Biochemist: The target is the flagellar protein FliJ from Zetaproteobacteria: MVQLSEQERNAVEAELAELNRQSQQLRGQQQHANQHITQLHRQRDQIMKQGNTASLLQAFNASLIEQQHVISIINNNIYQLEQQKQTILSRLKEACKTHHAYETVHHQEEHRQQRQMEMSSQRQLDDLIASRASARAASES

The starting design is a 75-residue minibinder: STEEAIDGLAESIATVLVKVILQTGDPDKAVEKVAKKYGLDEDDDDDDDDDDEKKMKKLAKLIKKQAEKKLKKLQ

Co-folded model of the target and the binder:
């Protein structure tokens, strides 16, 4: 008998659900950090037009560099979270002897990952379109 | 518009300042480190009243005010 117990299956599903929740949180933080960088660039451009703002512009530049570091940390955390998901799926594969039980759980997680990648790609495109719209006019889609 | 830009920058720097205070446990050293990082540690030896220096002094005051507010929220 190589079937996972119902309790073991529920624990794996709960752990994957928690990792997916953390991934959504991190991607939200990434979006907010990108929006913050865009806002800092706009504010810096406003100050740049006034002249005699050299010290203030240097403070804006330092703030932009700091936000780039924040994004790098978020990106690394997303990467580490994805590695944790793969480790859990590997443990499930090693613990389960029946191909049907493994294939069912793995297929559900693959579908979830594919939807999330599609949403992330669509969001990146939407952010680009919104940024270009803001740069040309005050109109929003 | 200029006030909004300075206010937004102060918010960003105040967030960093609070983070450094929490990491070091030493508010005076945190203020010194952040001031050096963002170019806020220039002395008032220059009694020049130019607009850049006035804006930097306003920025420093806003950073302190916003950092104190953020720290109180954590209590």
């Amino acid at each position: 008998m190589v079937q996972l117990s119902e309790q073991e299956r529920n624990a794996v599903e709960a752990e994957l659900a928690e990792l997916n929740r953390q991934s959504q949180q991190l991607r939200g933080q990434q979006q907010h950090a990108n929006q913050h960088i865009t806002q800092l660039h706009r504010q810096r451009d406003q100050i740049m037009k006034q002249g005699n703002t050299a010290s203030l512009l240097q403070a804006f530049n330092a703030s932009l560099i700091e936000q780039q570091h924040v994004i790098s940390i978020i990106n690394n955390n997303i990467y580490q979270l994805e590695q944790q998901k793969q480790t859990i799926l590997s443990r499930l594969k090693e613990a389960c002897k029946t191909h049907h039980a493994y294939e069912t759980v793995h297929h559900q997680e693959e579908h979830r990952q594919q939807r999330q990648m599609e949403m992330s790609s669509q969001r990146q495109l939407d952010d680009l379109i919104a940024s270009r719209a803001s740069a040309r006019a005050a109109s929003e889609s | 518009s200029t006030e909004e830009a300075i206010d937004g920058l102060a918010e960003s720097i105040a967030t960093v300042l609070v983070k450094v205070i929490l990491q070091t446990g030493d508010p005076d050293k945190a203020v010194e480190k952040v001031a050096k990082k963002y170019g806020l540690d220039e002395d008032d030896d220059d009694d020049d009243d130019d607009d850049d220096e006035k804006k930097m002094k306003k920025l420093a005051k806003l950073i302190k005010k916003q950092a104190e507010k953020k720290l109180k929220k954590l209590q």

Where do they meet?

Structural biologist: Along a mostly helical stretch of FliJ. Binder helix 1 lays Thr2, Ala5, Ile6 and Leu9 against target Gln43, Ile47, Gln50, Leu56, Ala59 and Phe60. Helix 2 meets target Ala62, Ser63 and Glu66, and helix 3 sits by target residues 52 to 56. Every structure and binding effect here is computed rather than measured.

Biochemist: Each design makes replacements in the incumbent, the best binder so far. What does T2I+S12A+V16I do?

Structural biologist: It is strongly disfavored by the calculation. Binder Thr2 and Ser12 lose the hydroxyls that hydrogen-bond to target Gln50 and Ser63, while Val16, beside target Glu66, grows. No reliable pose emerges, so the cause stays uncertain.

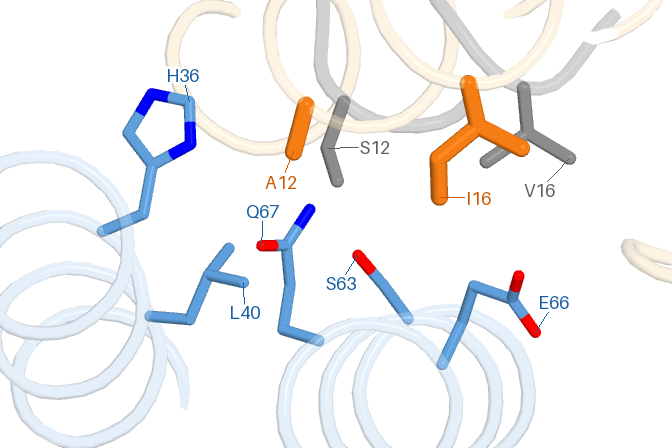
S12A and V16I near target His36, Ser63 and Glu66, with old side chains gray, new ones orange and target residues blue. Dashes in these pictures mark polar contacts in a single prediction; the text counts only contacts that most of the models share.

Biochemist: And K19F+V20Y+D49N?

Structural biologist: The modelled interface improves, and this becomes the incumbent. None of the old residues holds a steady contact. Now binder Phe19 packs against target Val70, Ile73 and Ile74, and Tyr20 hydrogen-bonds to target Glu66, while Asn49, in a loop, makes no lasting contact. Binder Ser12 also switches its hydrogen bond from target Ser63 to His36. Covering a hydrophobic patch with an aromatic ring plausibly helps, though the credit is shared.

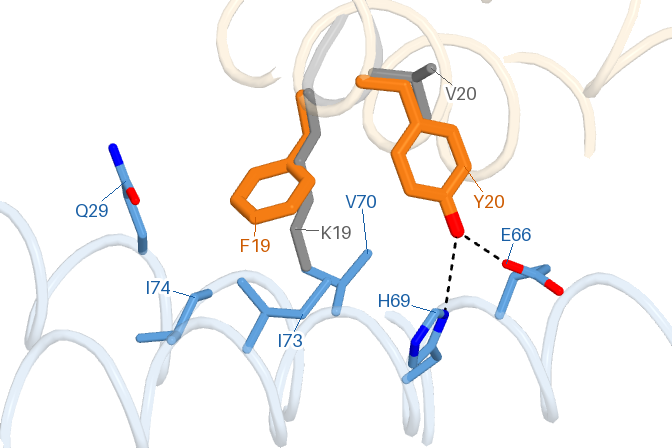
K19F and V20Y near target Glu66, Val70, Ile73 and Ile74, with the old binder laid onto the new pose.

Biochemist: What about L9V+Q23Y+K37V?

Structural biologist: The modelled interface deteriorates sharply. Binder Val9 still reaches target Ala59 and Phe60 and adds Leu56, and Tyr23 leans on target Ile73, which Gln23 only grazes. But Val37 cannot keep lysine's salt bridge to target Glu66, and binder Thr2 loses its bond to target Gln50. The new packing apparently fails to compensate.

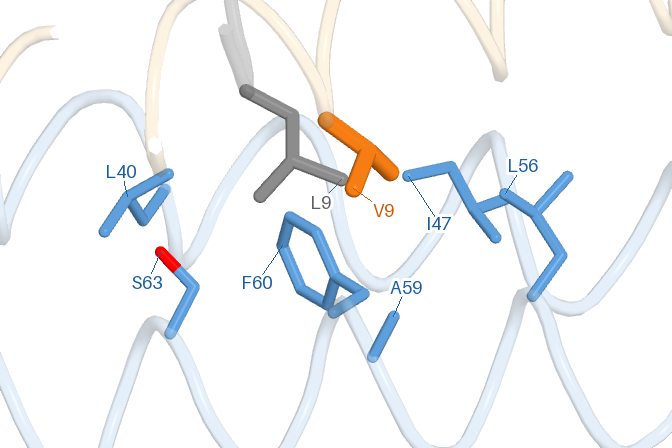
L9V among target Leu56, Ala59 and Phe60.

Biochemist: How does A5R+L9F+Y38D fare?

Structural biologist: The calculation heavily disfavors it, and gives no dependable pose. Arginine and phenylalanine may crowd the space that binder Ala5 and Leu9 occupy by target Ile47 and Phe60. Asp38 also puts a negative charge where tyrosine packs against target Glu66.

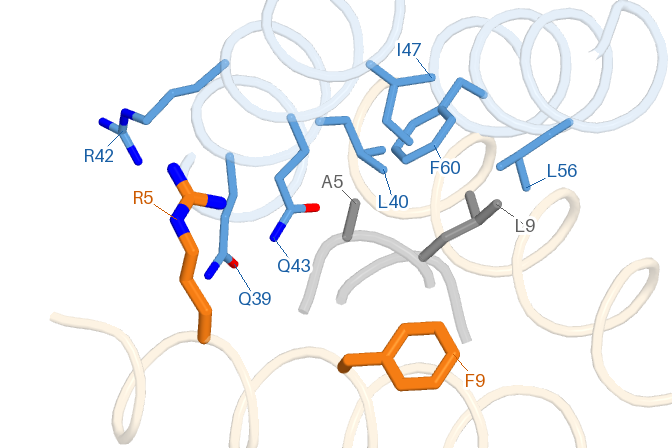
L9F and A5R near target Gln43, Ile47 and Phe60, laid onto the earlier design's pose.

Biochemist: And L9R+E11M+Q23H?

Structural biologist: Strongly disfavored, with no trustworthy placement. Binder Glu11 and Gln23 touch target His36 and, lightly, Ile73 in the incumbent. My suspicion falls on Arg9, which brings a charge to nonpolar target Ala59 and Phe60, but that is an inference.

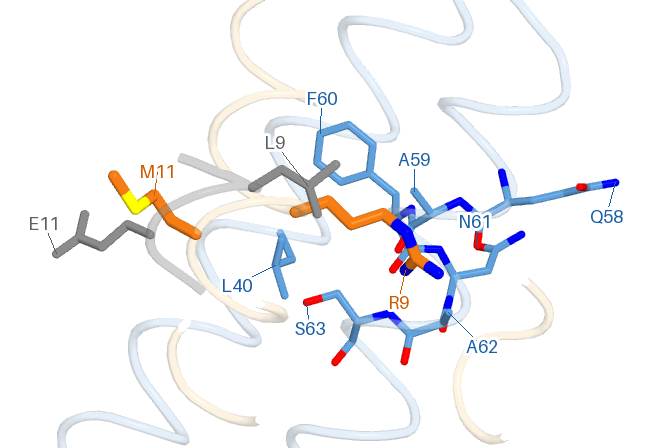
L9R and E11M near target Leu40, Ala59 and Phe60, laid onto the earlier design's pose.

Biochemist: What happens with A5S+L9W+F19M?

Structural biologist: The modelled interface deteriorates badly, and the pose is unresolved. Binder position 5 turns polar beside target Ile47, position 9 becomes much bulkier beside target Phe60, and position 19 loses its ring over target Val70, Ile73 and Ile74. Any of these could be responsible.

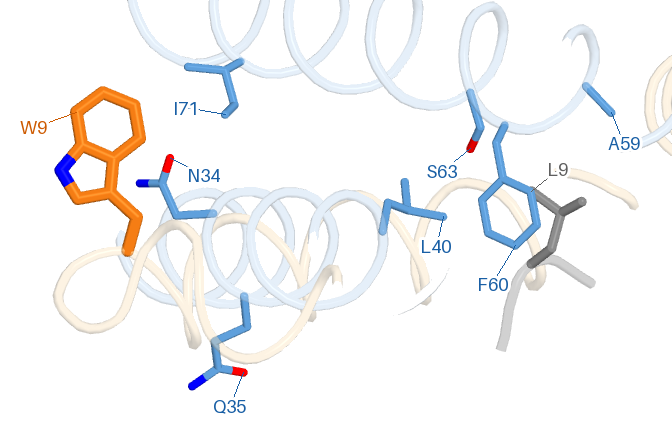
L9W near target Leu40, Ala59 and Phe60, laid onto the earlier design's pose.

Biochemist: What of E11D+K33R+K58E?

Structural biologist: It is favored by the calculation and takes over as incumbent. On binder helix 2, Arg33 forms a salt bridge with target Glu66 where lysine has no steady contact, perhaps thanks to its longer reach and broad guanidinium group. Binder Asp11 only brushes target His36, and position 58 stays clear of the target. Binder Gln23 also gains a hydrogen bond to target Asn77.

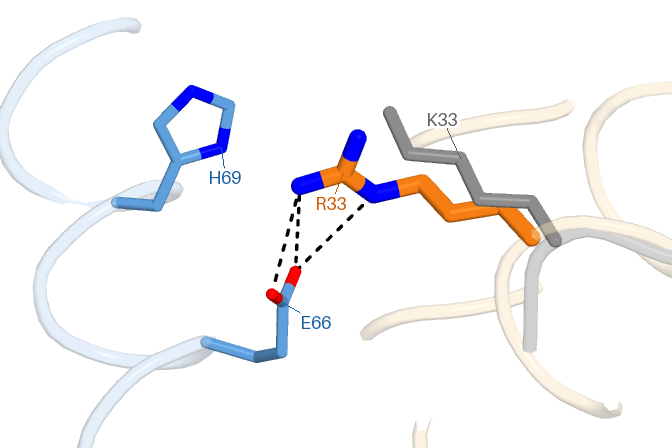
K33R beside target Glu66 and His69.

Biochemist: And E4T+V16T+K37E?

Structural biologist: The modelled interface deteriorates. Binder position 4 only skims target Gln43 either way. Thr16 trades valine's packing on target Gln67 and Val70 for a hydrogen bond to Gln67. Glu37 turns a salt bridge with target Glu66 into two neighboring negative charges, which probably repel.

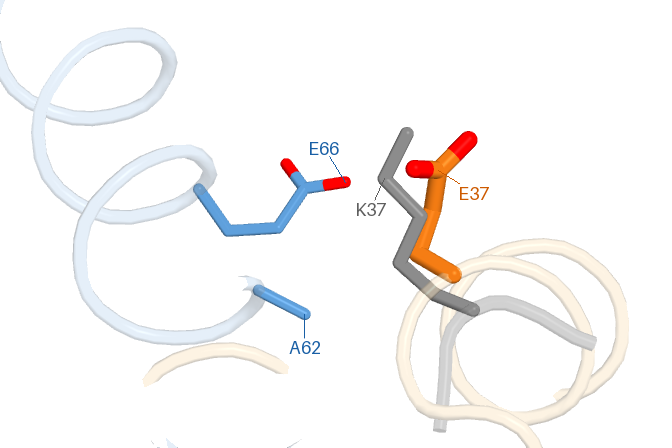
K37E beside target Ala62 and Glu66.

Biochemist: How about S12Y+F19W+R33K?

Structural biologist: It is disfavored by a wide margin. Binder Tyr12 hydrogen-bonds to target Gln67 but gives up serine's bond to His36 and its packing on Leu40. Trp19 has no steady hold on the target's hydrophobic patch, and Lys33 drops the bridge to target Glu66. Binder Val16 and Tyr20 lose contacts too, suggesting that the larger rings unseat this part of helix 1.

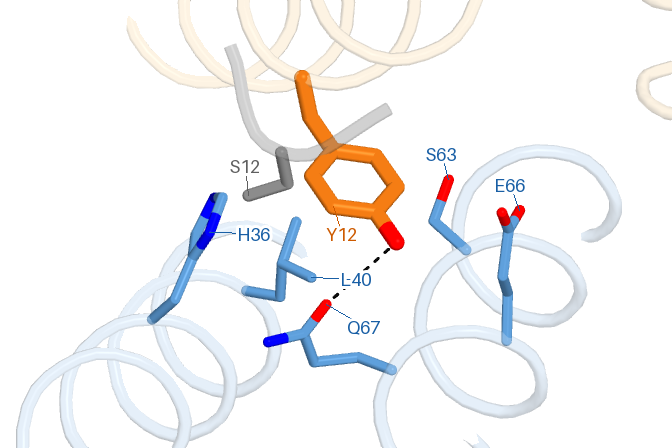
S12Y among target His36, Leu40, Ser63 and Gln67.

Biochemist: What does A5F+L9I+Y38W give?

Structural biologist: A large deterioration in the modelled interface. Binder Phe5 packs on target Ile47, Asn52, Leu56 and Phe60, far beyond alanine's light touch, and Trp38 adds a hydrogen bond to the backbone of target Ala59. Yet Ile9 keeps only Phe60 of leucine's two partners, binder Ser12 stops packing on target His36 and Leu40, and Thr2 loses its bond to target Gln50. Added bulk may disturb how the helix sits.

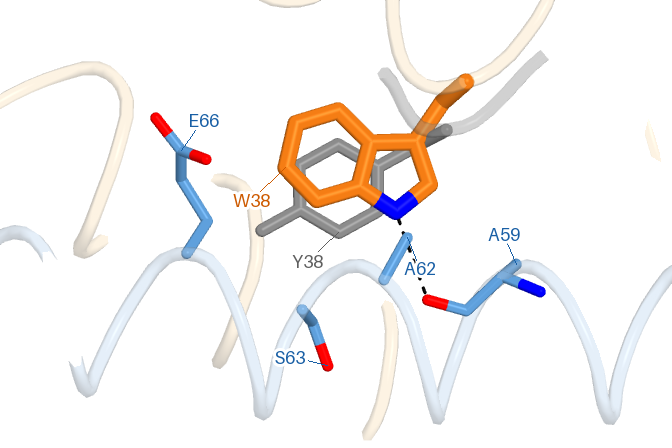
Y38W against target Ala59, Ala62, Ser63 and Glu66.

Biochemist: And E4Q+D11I+M56L?

Structural biologist: The calculation strongly disfavors it. Binder positions 4 and 11 lose faint contacts with target Gln43 and His36, while Leu56 on binder helix 3 rests on target Ser55 just as methionine does. These small changes do not explain so large a drop.

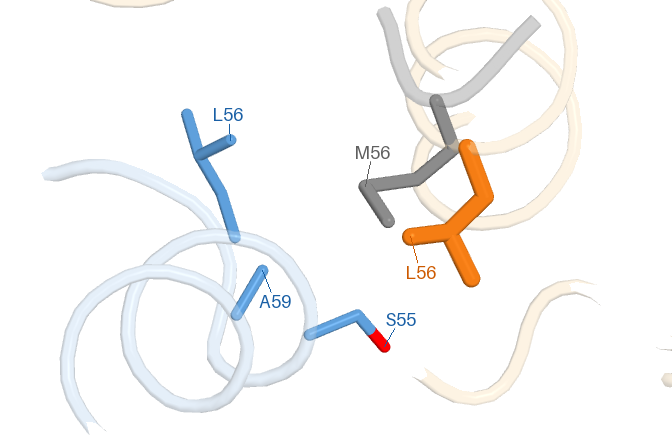
M56L near target Ser55, Leu56 and Ala59.

Biochemist: What about T15I+F19L+K55L?

Structural biologist: The modelled interface deteriorates greatly, leaving no credible pose. Neither new side chain at binder positions 15 and 55 can make the hydrogen bonds that threonine and lysine give to target His36 and Asn52. Leu19 may also cover target Val70, Ile73 and Ile74 less well than phenylalanine.

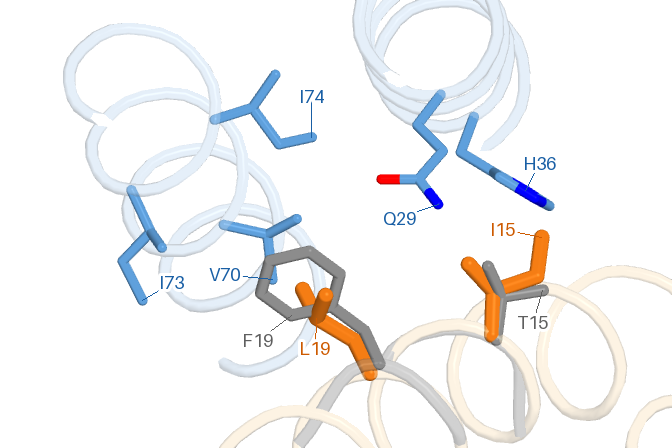
F19L and T15I near target His36, Val70, Ile73 and Ile74, laid onto the earlier design's pose.

Biochemist: How does V16I+L22R+Y38H fare?

Structural biologist: The modelled interface improves, making this the incumbent. Binder Ile16 keeps valine's packing on target Gln67 and Val70 and adds Glu66. Arg22 grazes target Gln25 and Gln29, where leucine has no steady contact, and His38 exchanges target Ala59 for Glu66. Binder Ser12 now hydrogen-bonds to target Ser63 and Gln67 instead of His36, although Lys37 loses its salt bridge. V16I also appears in the first design, so its company evidently matters.

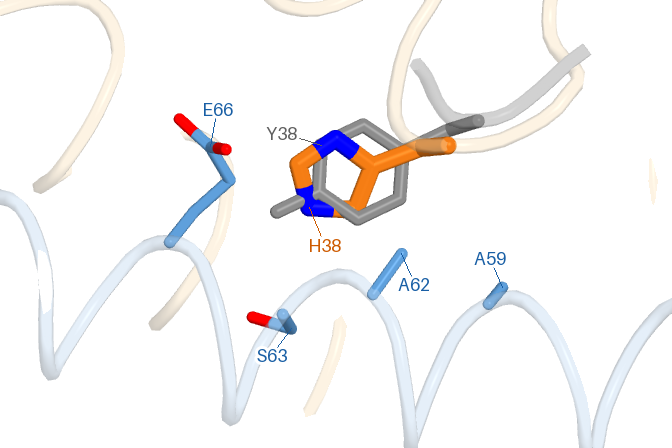
Y38H beside target Ala59, Ala62, Ser63 and Glu66.

Biochemist: And I6L+L9N+K55F?

Structural biologist: Heavily disfavored, with no convincing pose. Asn9 offers a polar amide to nonpolar target Ala59 and Phe60, a likely mismatch. Binder position 6 also changes shape against target Leu56, and Phe55 cannot keep lysine's hydrogen bond to target Asn52.

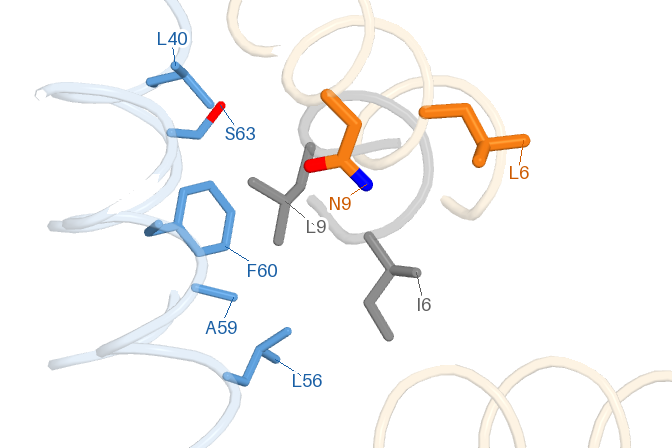
L9N and I6L near target Leu56, Ala59 and Phe60, laid onto the earlier design's pose.

Biochemist: What happens with D11S+I13L+L59I?

Structural biologist: The modelled interface deteriorates markedly. Binder Leu13 presses on target Ser63, which isoleucine only brushes, Ser11 loses aspartate's contact with target His36, and binder position 59 stays marginal. Hydrogen bonds from binder Ser12 to target Ser63 and Gln67, and from Thr15 to target His36, disappear. That broken polar network is a plausible cause.

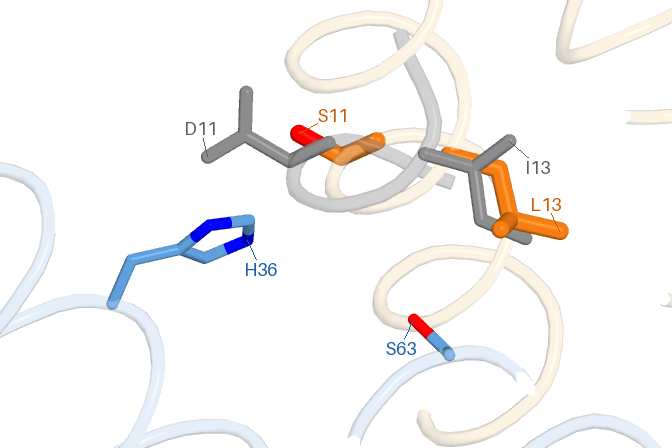
I13L and D11S near target His36 and Ser63.

Biochemist: What of H38R+D52L+K55L?

Structural biologist: The calculation disfavors it strongly. Binder Arg38 replaces histidine's packing with a hydrogen bond to target Ser63 and a salt bridge to Glu66. On helix 3, however, the leucines abandon the hydrogen bonds from binder Asp52 to target Thr53 and Ser55, and from binder Lys55 to target Asn52. Nearby, binder Thr2 and Ile6 lose target Gln50 and Leu56, so this end seems to loosen.

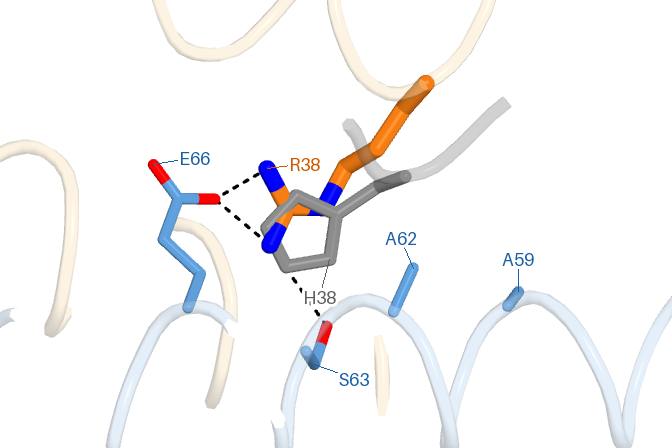
H38R beside target Ala62, Ser63 and Glu66.

Biochemist: And S12H+T15H+H38Y?

Structural biologist: The modelled interface is about as good as before, so the incumbent stays. Binder His12 hydrogen-bonds to target His36 and Gln43 instead of Ser63 and Gln67, while His15 moves its bond from target His36 to Gln67. Tyr38 bonds to target Ser63, and binder Lys37 regains its bridge to Glu66, but Thr2 loses its bond to target Gln50. One polar network appears to substitute for another.

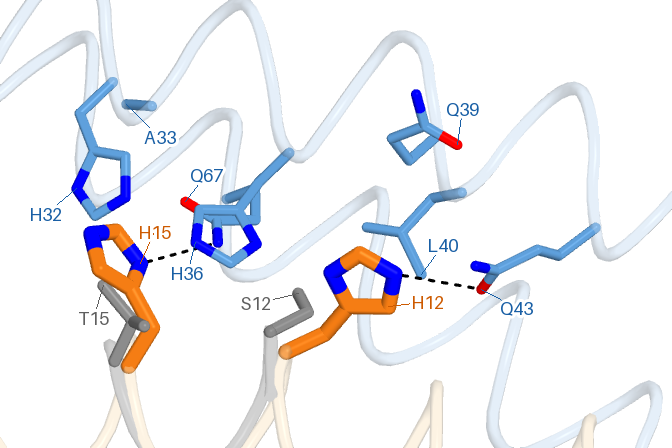
S12H and T15H among target His36, Leu40, Gln43 and Gln67.

Biochemist: How about T2I+H38Y+E53D?

Structural biologist: It is disfavored by the calculation. Binder Ile2 packs on target Ile47 but forfeits threonine's hydrogen bonds to Gln50 and Asn52, the likeliest cost. Tyr38 reaches target Ala59 and the backbone of Ser63, the Lys37 bridge returns, and binder position 53 has no steady contact either way.

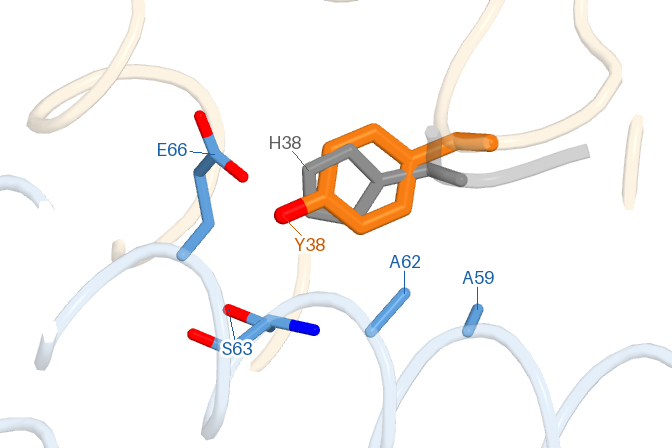
H38Y beside target Ala59, Ala62, Ser63 and Glu66.

Biochemist: And R22L+R33E+H38Y?

Structural biologist: The modelled interface deteriorates. Binder Leu22 loses arginine's glancing contacts with target Gln25 and Gln29, and Glu33 gives up the salt bridge to target Glu66. Tyr38 trades target Glu66 for Ala59, and Lys37 bridges to Glu66 again, apparently without making up the loss. Binder Tyr20 also leaves target His69, and Gln23 leaves target Ile73 and Asn77.

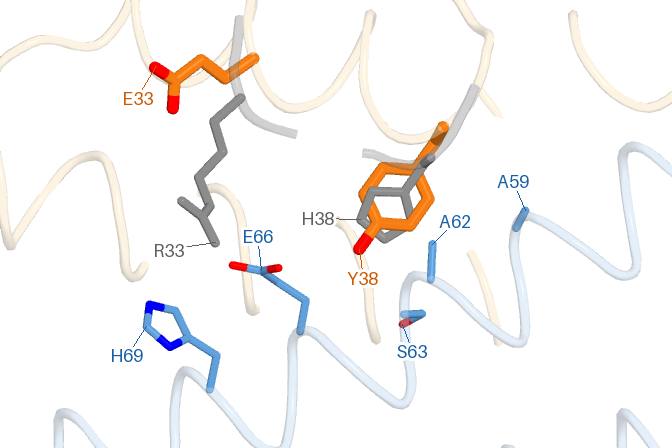
H38Y and R33E near target Ala62, Ser63, Glu66 and His69.

Biochemist: Which design is best overall?

Structural biologist: The one carrying K19F+V20Y+D49N, E11D+K33R+K58E and V16I+L22R+Y38H. The calculation favors it greatly over the start and predicts its interface confidently.

Its sequence is: STEEAIDGLADSIATILVFYIRQTGDPDKAVERVAKKHGLDEDDDDDDNDDDEKKMKELAKLIKKQAEKKLKKLQ

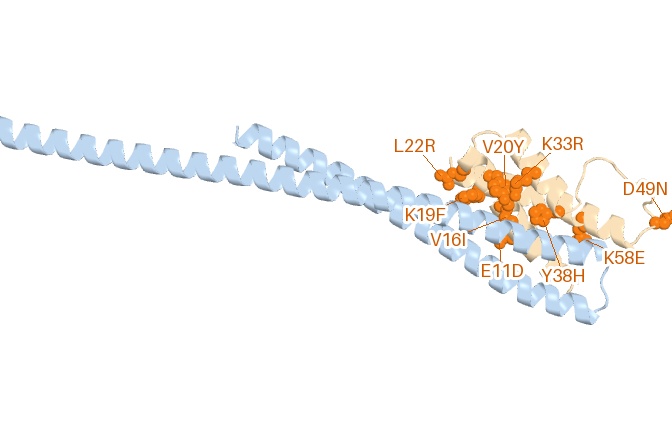
The whole final complex, with the target pale blue, the binder pale orange and side chains that differ from the start as orange spheres.

Biochemist: So what does this target want from a binder?

Structural biologist: The predictions favor a helix that joins two hydrophobic patches through a polar middle, though replacements come in groups and individual roles are inferred. At one end, binder Ala5, Ile6 and Leu9 cover target Leu56, Ala59 and Phe60. At the other, Ile16 and Phe19 cover target Val70, Ile73 and Ile74. Between them, binder positions 12 and 15 suit hydrogen-bonding side chains facing target His36 and Gln67, with serine and threonine or two histidines doing about equally well.

Around target Glu66, the predictions favor binder Arg33, the hydroxyl of Tyr20, and packing from Lys37 and His38. Polar residues secure the edges: binder Thr2, Asp52 and Lys55 bond to target Gln50, Asn52, Thr53 and Ser55, and binder Gln23 to target Asn77.

They argue against acidic residues near target Glu66, hydrophobic substitutes for binder Thr2, Asp52 or Lys55, and extra bulk at position 5. Above all, they favor keeping Leu9 and Phe19, since every design that replaces either is strongly disfavored.